Interviewer: The target is a ROK family protein from Nocardia, possibly one domain of it: MTVLALEIGAAGFAASRVAAGIGTRDIRRIPVPADGVWDACRDLLLDVAGDDEITAVGIACPSPIDRSGGVVAPAGITQWHGGFGIVAAVRRLFPVAIVRMASDGLCLTLAE

The starting nanobody, numbered sequentially, is: QVQLVESGGGLVQAGGSLRLSCAASGFTISSALAWWYRQAPGKEREWVAAIRIRKGLTWYADSVKGRFTISRDNAKNTVYLQMNSLKPEDTAVYYCNVLLHRPGQRSKDYWGQGTQVTVSA

A model of the two together, with the target as the first chain:
């Protein structure tokens, strides 16, 4: 069982594996790119996941967020200004994973 | 010159079987993630099955679990969908989608044109 954590912020994206008893592992970060923002975030998640079976993905996005529809419009990501369905996009990559938008409690910045 | 071509669709009676093929040219699928989707007239496209080709890990939508099998043949650079115990509700255009990902590199997302499957009562 492998759990991924994704943090979305103005400075970019951070993702890691989350292992019981050890916390976050193999944290990777990218800045917000000039184009292809989801493509870059997708590639980050795939890099961190490797060949593992992903059973859950926790997504943290600082406020404001629209948690009911799994849609985000973070201030620092202009390409997502009209809203981006991050939960749907992540579920496409990991179709059987439980994908949840976490409140502030699933934040990778605290581990750095 | 990059192509992803589906084949194997057709008309079949309920209870029958079909095998769909998704042949890739211009790239190698051995490290890709692949999906089958389907779309019936007037409905939203829905996910059917997925495979992480390197390790052969597979996943299925509940509506097809136990009836459909996704697989690959790396030597033929092809992904398959074996469809057994077909029902009229399985009638749709079936699409193959392949995401070629290598660590540290930008992924390439490829879609086929679709193949029609029609299941008669």

Designer: Every structure and binding effect here is computed, not measured.

Interviewer: With R to H at binder position 54, P to H at 103 and R to N at 106, would it hold the target more firmly?

Designer: No, less firmly, the predictions say. In CDR3, H103 gains contact with target D47, but N106 gives up salt bridges to target D35 and D39. In CDR2, H54 loses the bridge to target D51. Losing those charge pairs probably outweighs the gain.

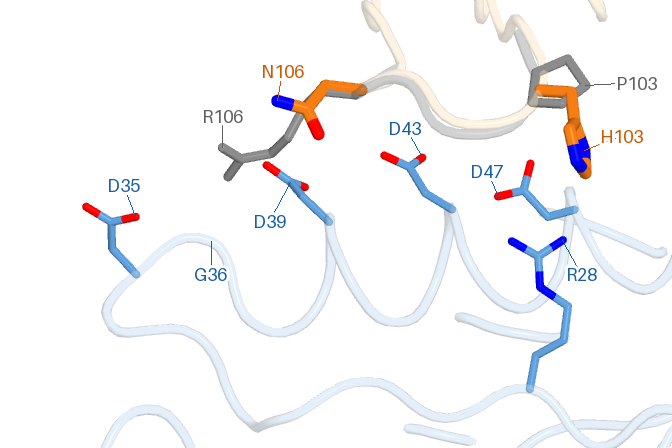
R106N and P103H near target D35, D39, D43 and D47, with old side chains gray, new ones orange and target residues blue. The close-ups each come from a single predicted structure, whose polar contacts are dashed; the text follows the consensus of the predictions, so the two can differ.

Interviewer: Do K to A at position 55 and D to E at 109 make a weaker binder?

Designer: Stronger, in fact, by prediction, and this becomes the best design so far. A55 in CDR2 still rests against target D51, and E109 in CDR3 keeps the salt bridge to target R92. Glutamate's longer reach may suit that pairing, but either mutation could be responsible.

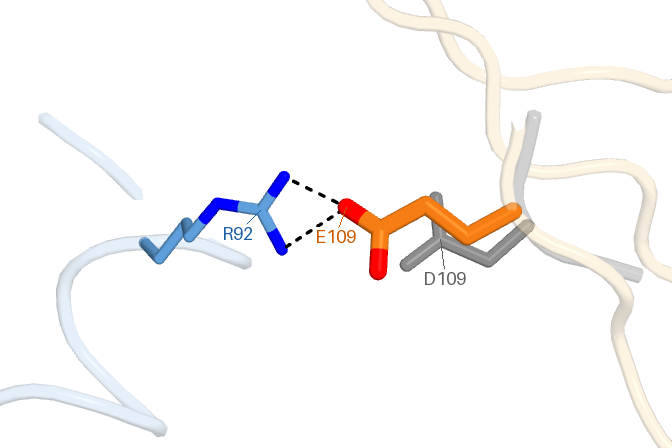
D109E beside target R92.

Interviewer: Should L to I at position 57 with L to P at 99 be avoided?

Designer: Yes, predicted binding drops sharply, and no reliable complex emerges. Binder L57 normally lies against target E53, and L99 against helical R42. Proline removes a backbone hydrogen-bond donor and may distort CDR3.

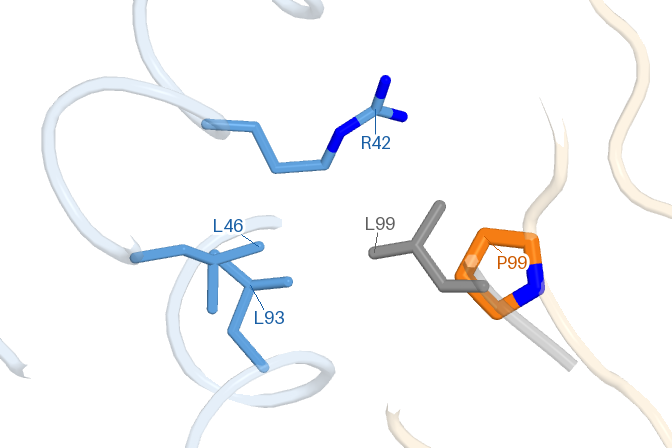
L99P, laid onto the earlier design's pose, near target R42, L46 and L93.

Interviewer: True or false: L to Y at position 33, R to A at 52 and W to L at 59 would cost binding.

Designer: True, the predicted loss is large. Y33 in CDR1 gains contact with target L46 and a hydrogen bond to the target's G50 backbone, but A52 loses its own bond there. L59 still meets target V96. Binder W35 and Y37 also lose hydrogen bonds to target R92, suggesting a wider disturbance.

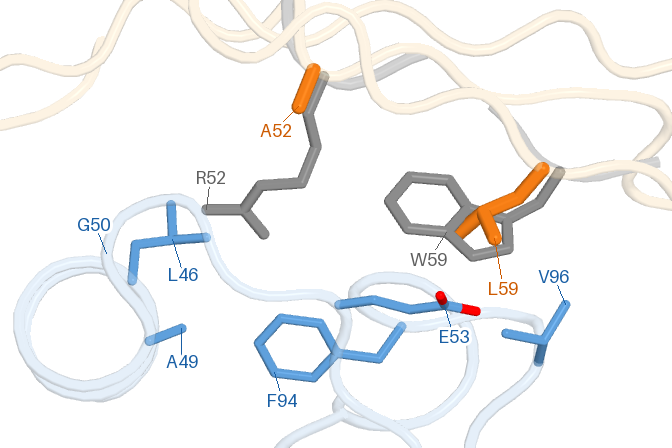
W59L and R52A near target G50, E53 and V96.

Interviewer: Would L to I at position 57 with R to P at 106 give a firmer hold?

Designer: No, the modelled hold is weaker. I57 still touches target E53, but P106 forfeits the salt bridge to target D35. Binder W35, W47 and A55 lose contacts with target R92, P95 and D51, respectively. Isoleucine branches closer to the backbone, which might shift the fit.

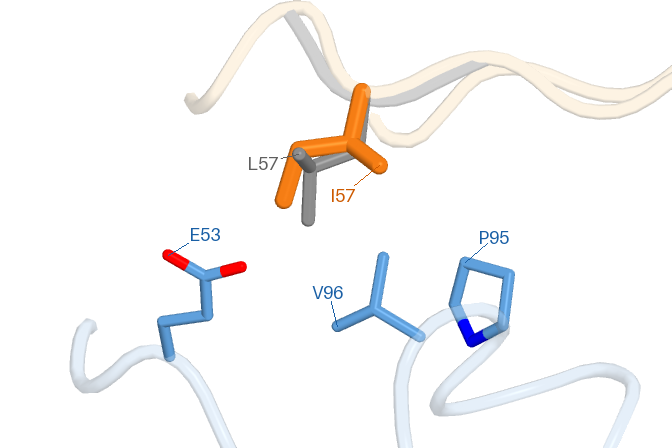
L57I near target E53, P95 and V96, with the old binder laid onto the new pose.

Interviewer: Is the binder weaker with A to E at position 50, R to K at 52 and R to P at 106?

Designer: No, it is predicted to be stronger, making it the best design so far. In CDR2, E50 reaches target P95, which alanine only grazes. K52 keeps the hydrogen bond to the target's G50 backbone, adds one to the D52 backbone and lies against D51, a good setting for a positive charge. These gains apparently outweigh P106 losing the bridge to target D35.

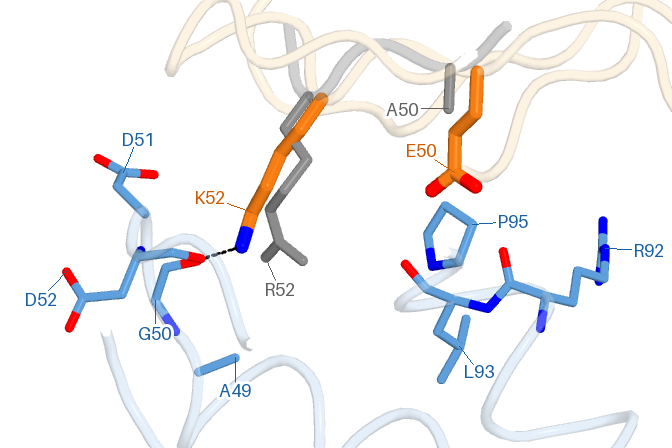
R52K and A50E near target G50, D51, D52 and P95.

Interviewer: Should we avoid S to H at position 31, L to D at 100 and K to S at 108?

Designer: No, they boost predicted binding and carry forward into the best design so far. None of these CDR1 and CDR3 positions touches the target consistently, before or after, so contacts don't explain the gain.

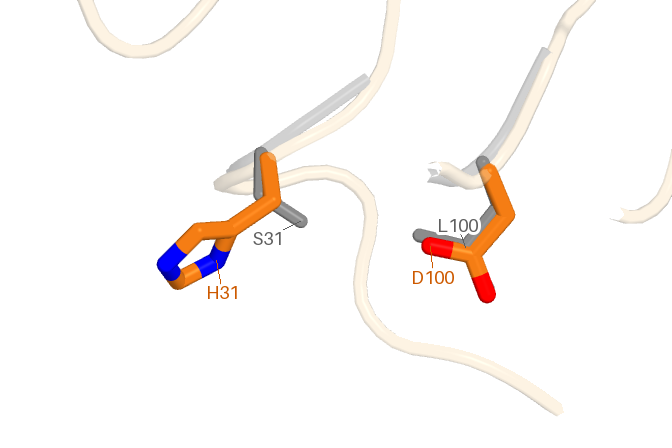
S31H and L100D, with no target residue close enough to draw.

Interviewer: True or false: L to F at position 33, N to G at 97 and H to N at 101 would sacrifice binding.

Designer: True, predicted binding falls steeply, with no dependable placement. Binder L33 normally touches target L46, and N97 hydrogen-bonds to target R92. H101 lies across the target helix at D43 and L46 while hydrogen-bonding to D47. Glycine has no side chain to offer, and asparagine lacks histidine's ring, so several supports may fail together.

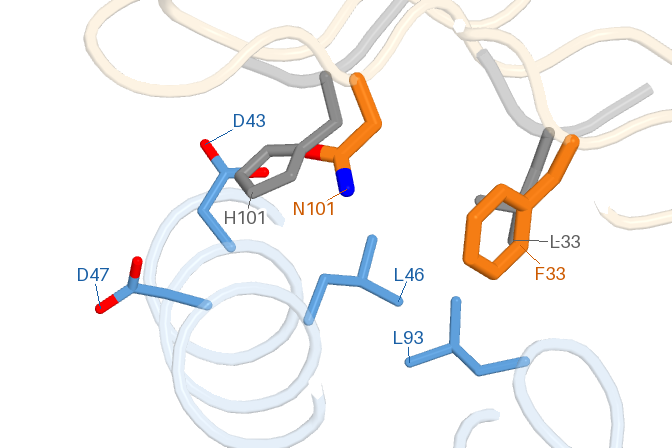
H101N and L33F near target D43, L46, D47 and L93.

Interviewer: Would N to Q at position 97, H to Y at 101 and E to W at 109 tighten the grip?

Designer: No, the predicted grip is far weaker and the pose uncertain. Tryptophan cannot replace binder E109's salt bridge to target R92. The larger Q97 and Y101 may also crowd target R92 and the helix bearing D47.

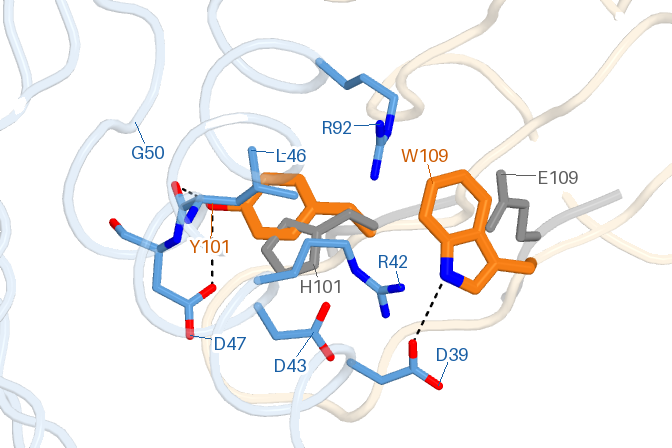
H101Y and E109W near target D43, L46, D47 and R92.

Interviewer: I wonder whether E to A at position 50 and A to K at 55 weaken the binder.

Designer: Yes, these reversions are predicted to weaken it greatly. A50 only brushes target P95, K55 still touches target D51, and binder L33 loses target L46. The shorter side chain at 50 plausibly leaves a gap.

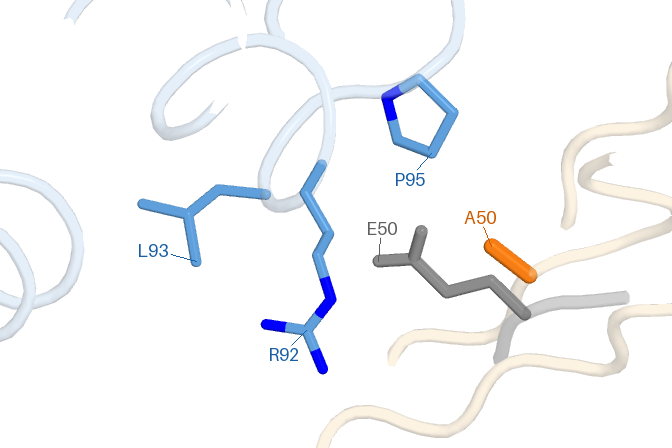
E50A near target R92, L93 and P95.

Interviewer: Is N to A at position 97 with L to Y at 99 something to avoid?

Designer: Yes, computed binding falls a long way, without a trustworthy pose. Alanine cannot make N97's hydrogen bond to target R92, and tyrosine may be too bulky for leucine's place against target R42.

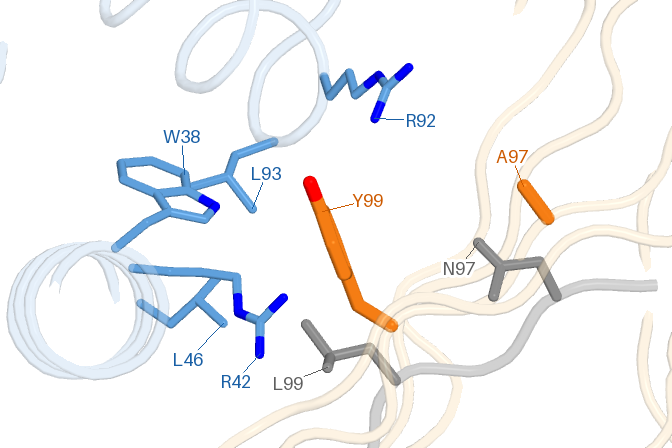
L99Y and N97A near target R42, L46, R92 and L93.

Interviewer: True or false: A to I at position 55, N to L at 97 and H to Q at 101 would cost binding.

Designer: True, a large loss is predicted, and the placement is unreliable. I55 adds bulk where alanine meets target D51. L97 resembles asparagine in size but cannot hydrogen-bond to target R92, and Q101 lacks the ring that covers target D43 and L46. Their separate effects are unknown.

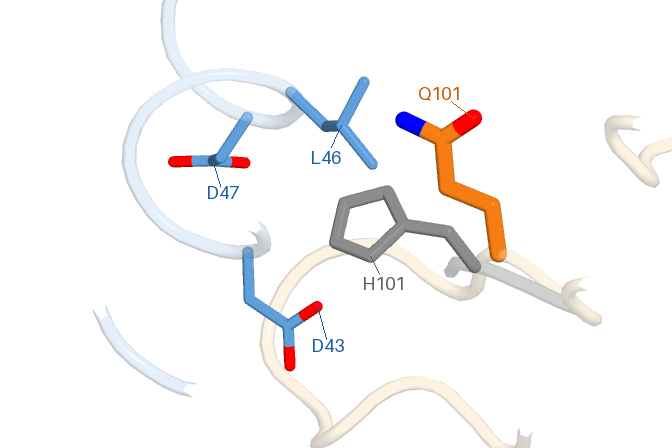
H101Q near target D43, L46 and D47.

Interviewer: With E to L at position 50 and R to K at 102, would it hold on more firmly?

Designer: No, about as firmly in the predictions, so the best design so far stays. L50 keeps the contact with target P95, and K102 in CDR3, like arginine, only skims target D47. Binder W35 gains target L93 while L33 loses target L46. This suggests size matters more than charge at 50.

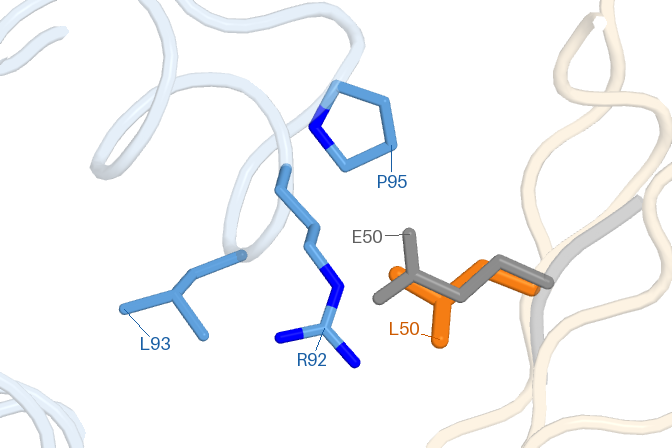
E50L near target R92, L93 and P95.

Interviewer: Do E to A at position 50 and R to P at 102 leave it weaker?

Designer: Yes, it is expected to be weaker. A50 again nearly loses target P95, and P102 gives up a faint touch on target D47. Binder S107 gains a hydrogen bond to target R42, but W59 loses its packing against target E53. Both mutants that restore A50 decline, consistent with that spot needing a longer side chain.

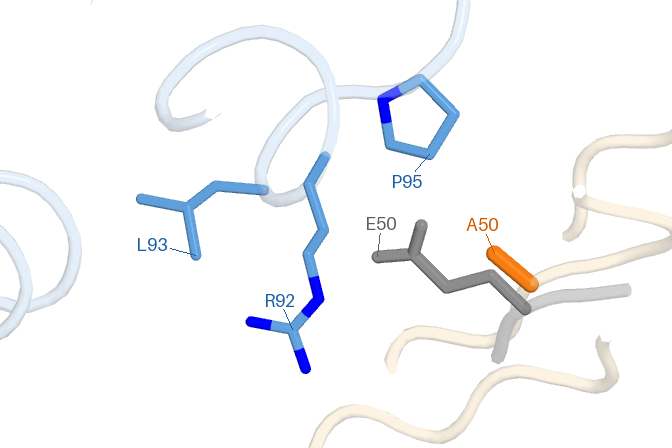
E50A beside target P95, with R92 and L93 nearby.

Interviewer: Should L to A at position 57, L to M at 99 and S to N at 107 be avoided?

Designer: Yes, predicted binding drops heavily, with no convincing complex. A57 offers less surface to target E53, and M99 changes the shape facing target R42. S107 in CDR3 normally hydrogen-bonds to target D43 through both backbone and side chain, a close fit that asparagine may upset.

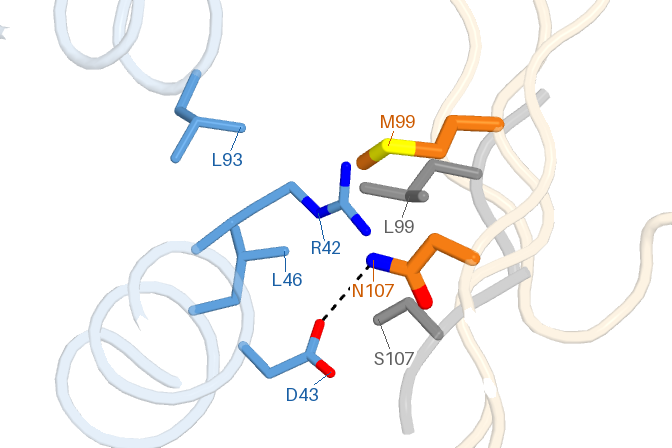
S107N and L99M near target R42, D43, L46 and L93.

Interviewer: True or false: W to F at position 59 and S to Y at 107 would lose some binding.

Designer: True, the modelled loss is large. F59 still touches target E53 and V96, but loses P95 and, lacking tryptophan's ring nitrogen, the hydrogen bond to E53. Y107 lies against target D43 and L46 and bonds to D47, yet surrenders serine's bonds to D43. Binder G104 loses its backbone bond to target D47, and W35 its packing against target R92. The new contacts, including binder W47 on target V96, apparently don't compensate.

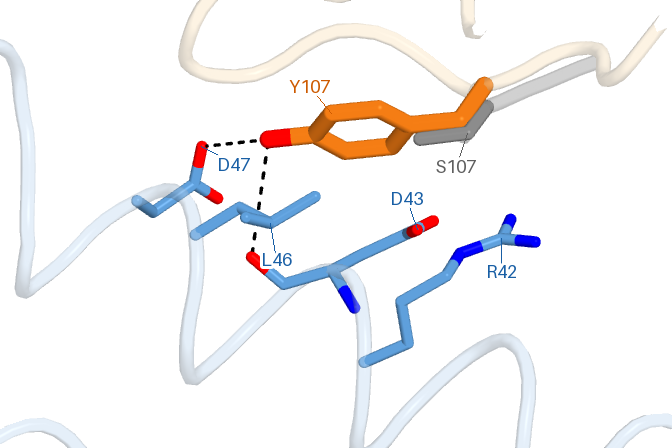
S107Y near target R42, D43, L46 and D47.

Interviewer: Which design comes out best overall?

Designer: The one carrying H31, E50, K52, A55, D100, P106, S108 and E109. It is predicted to bind far better than the start, with a confidently modelled interface: QVQLVESGGGLVQAGGSLRLSCAASGFTISHALAWWYRQAPGKEREWVAEIKIRAGLTWYADSVKGRFTISRDNAKNTVYLQMNSLKPEDTAVYYCNVLDHRPGQPSSEYWGQGTQVTVSA

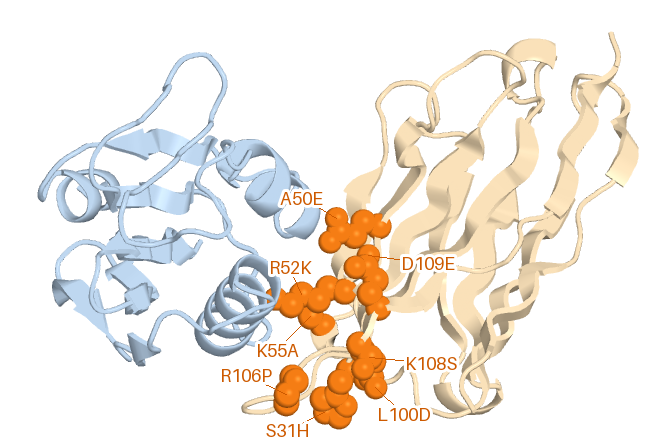
The final complex, target pale blue and binder pale orange, with side chains that differ from the start as orange spheres.

Interviewer: What does this target want from a binder?

Designer: The predictions favor surrounding target R92 with hydrogen bonds from binder W35, Y37 and N97, plus an acidic side chain at 109. Along the target helix from R42 to D47, they favor binder leucines at 33 and 99, histidine at 101 and a small serine at 107.

For the acidic target loop from G50 to E53, they favor positive K52 and R54 on the binder, alongside small A55 and L57. Target P95 and V96 suit binder tryptophans at 47 and 59, with glutamate or leucine at 50 reaching P95.

They disfavor shrinking binder position 50 to alanine, or replacing N97, L99, H101 or S107. Because mutations come in groups, these preferences remain inferences about individual positions.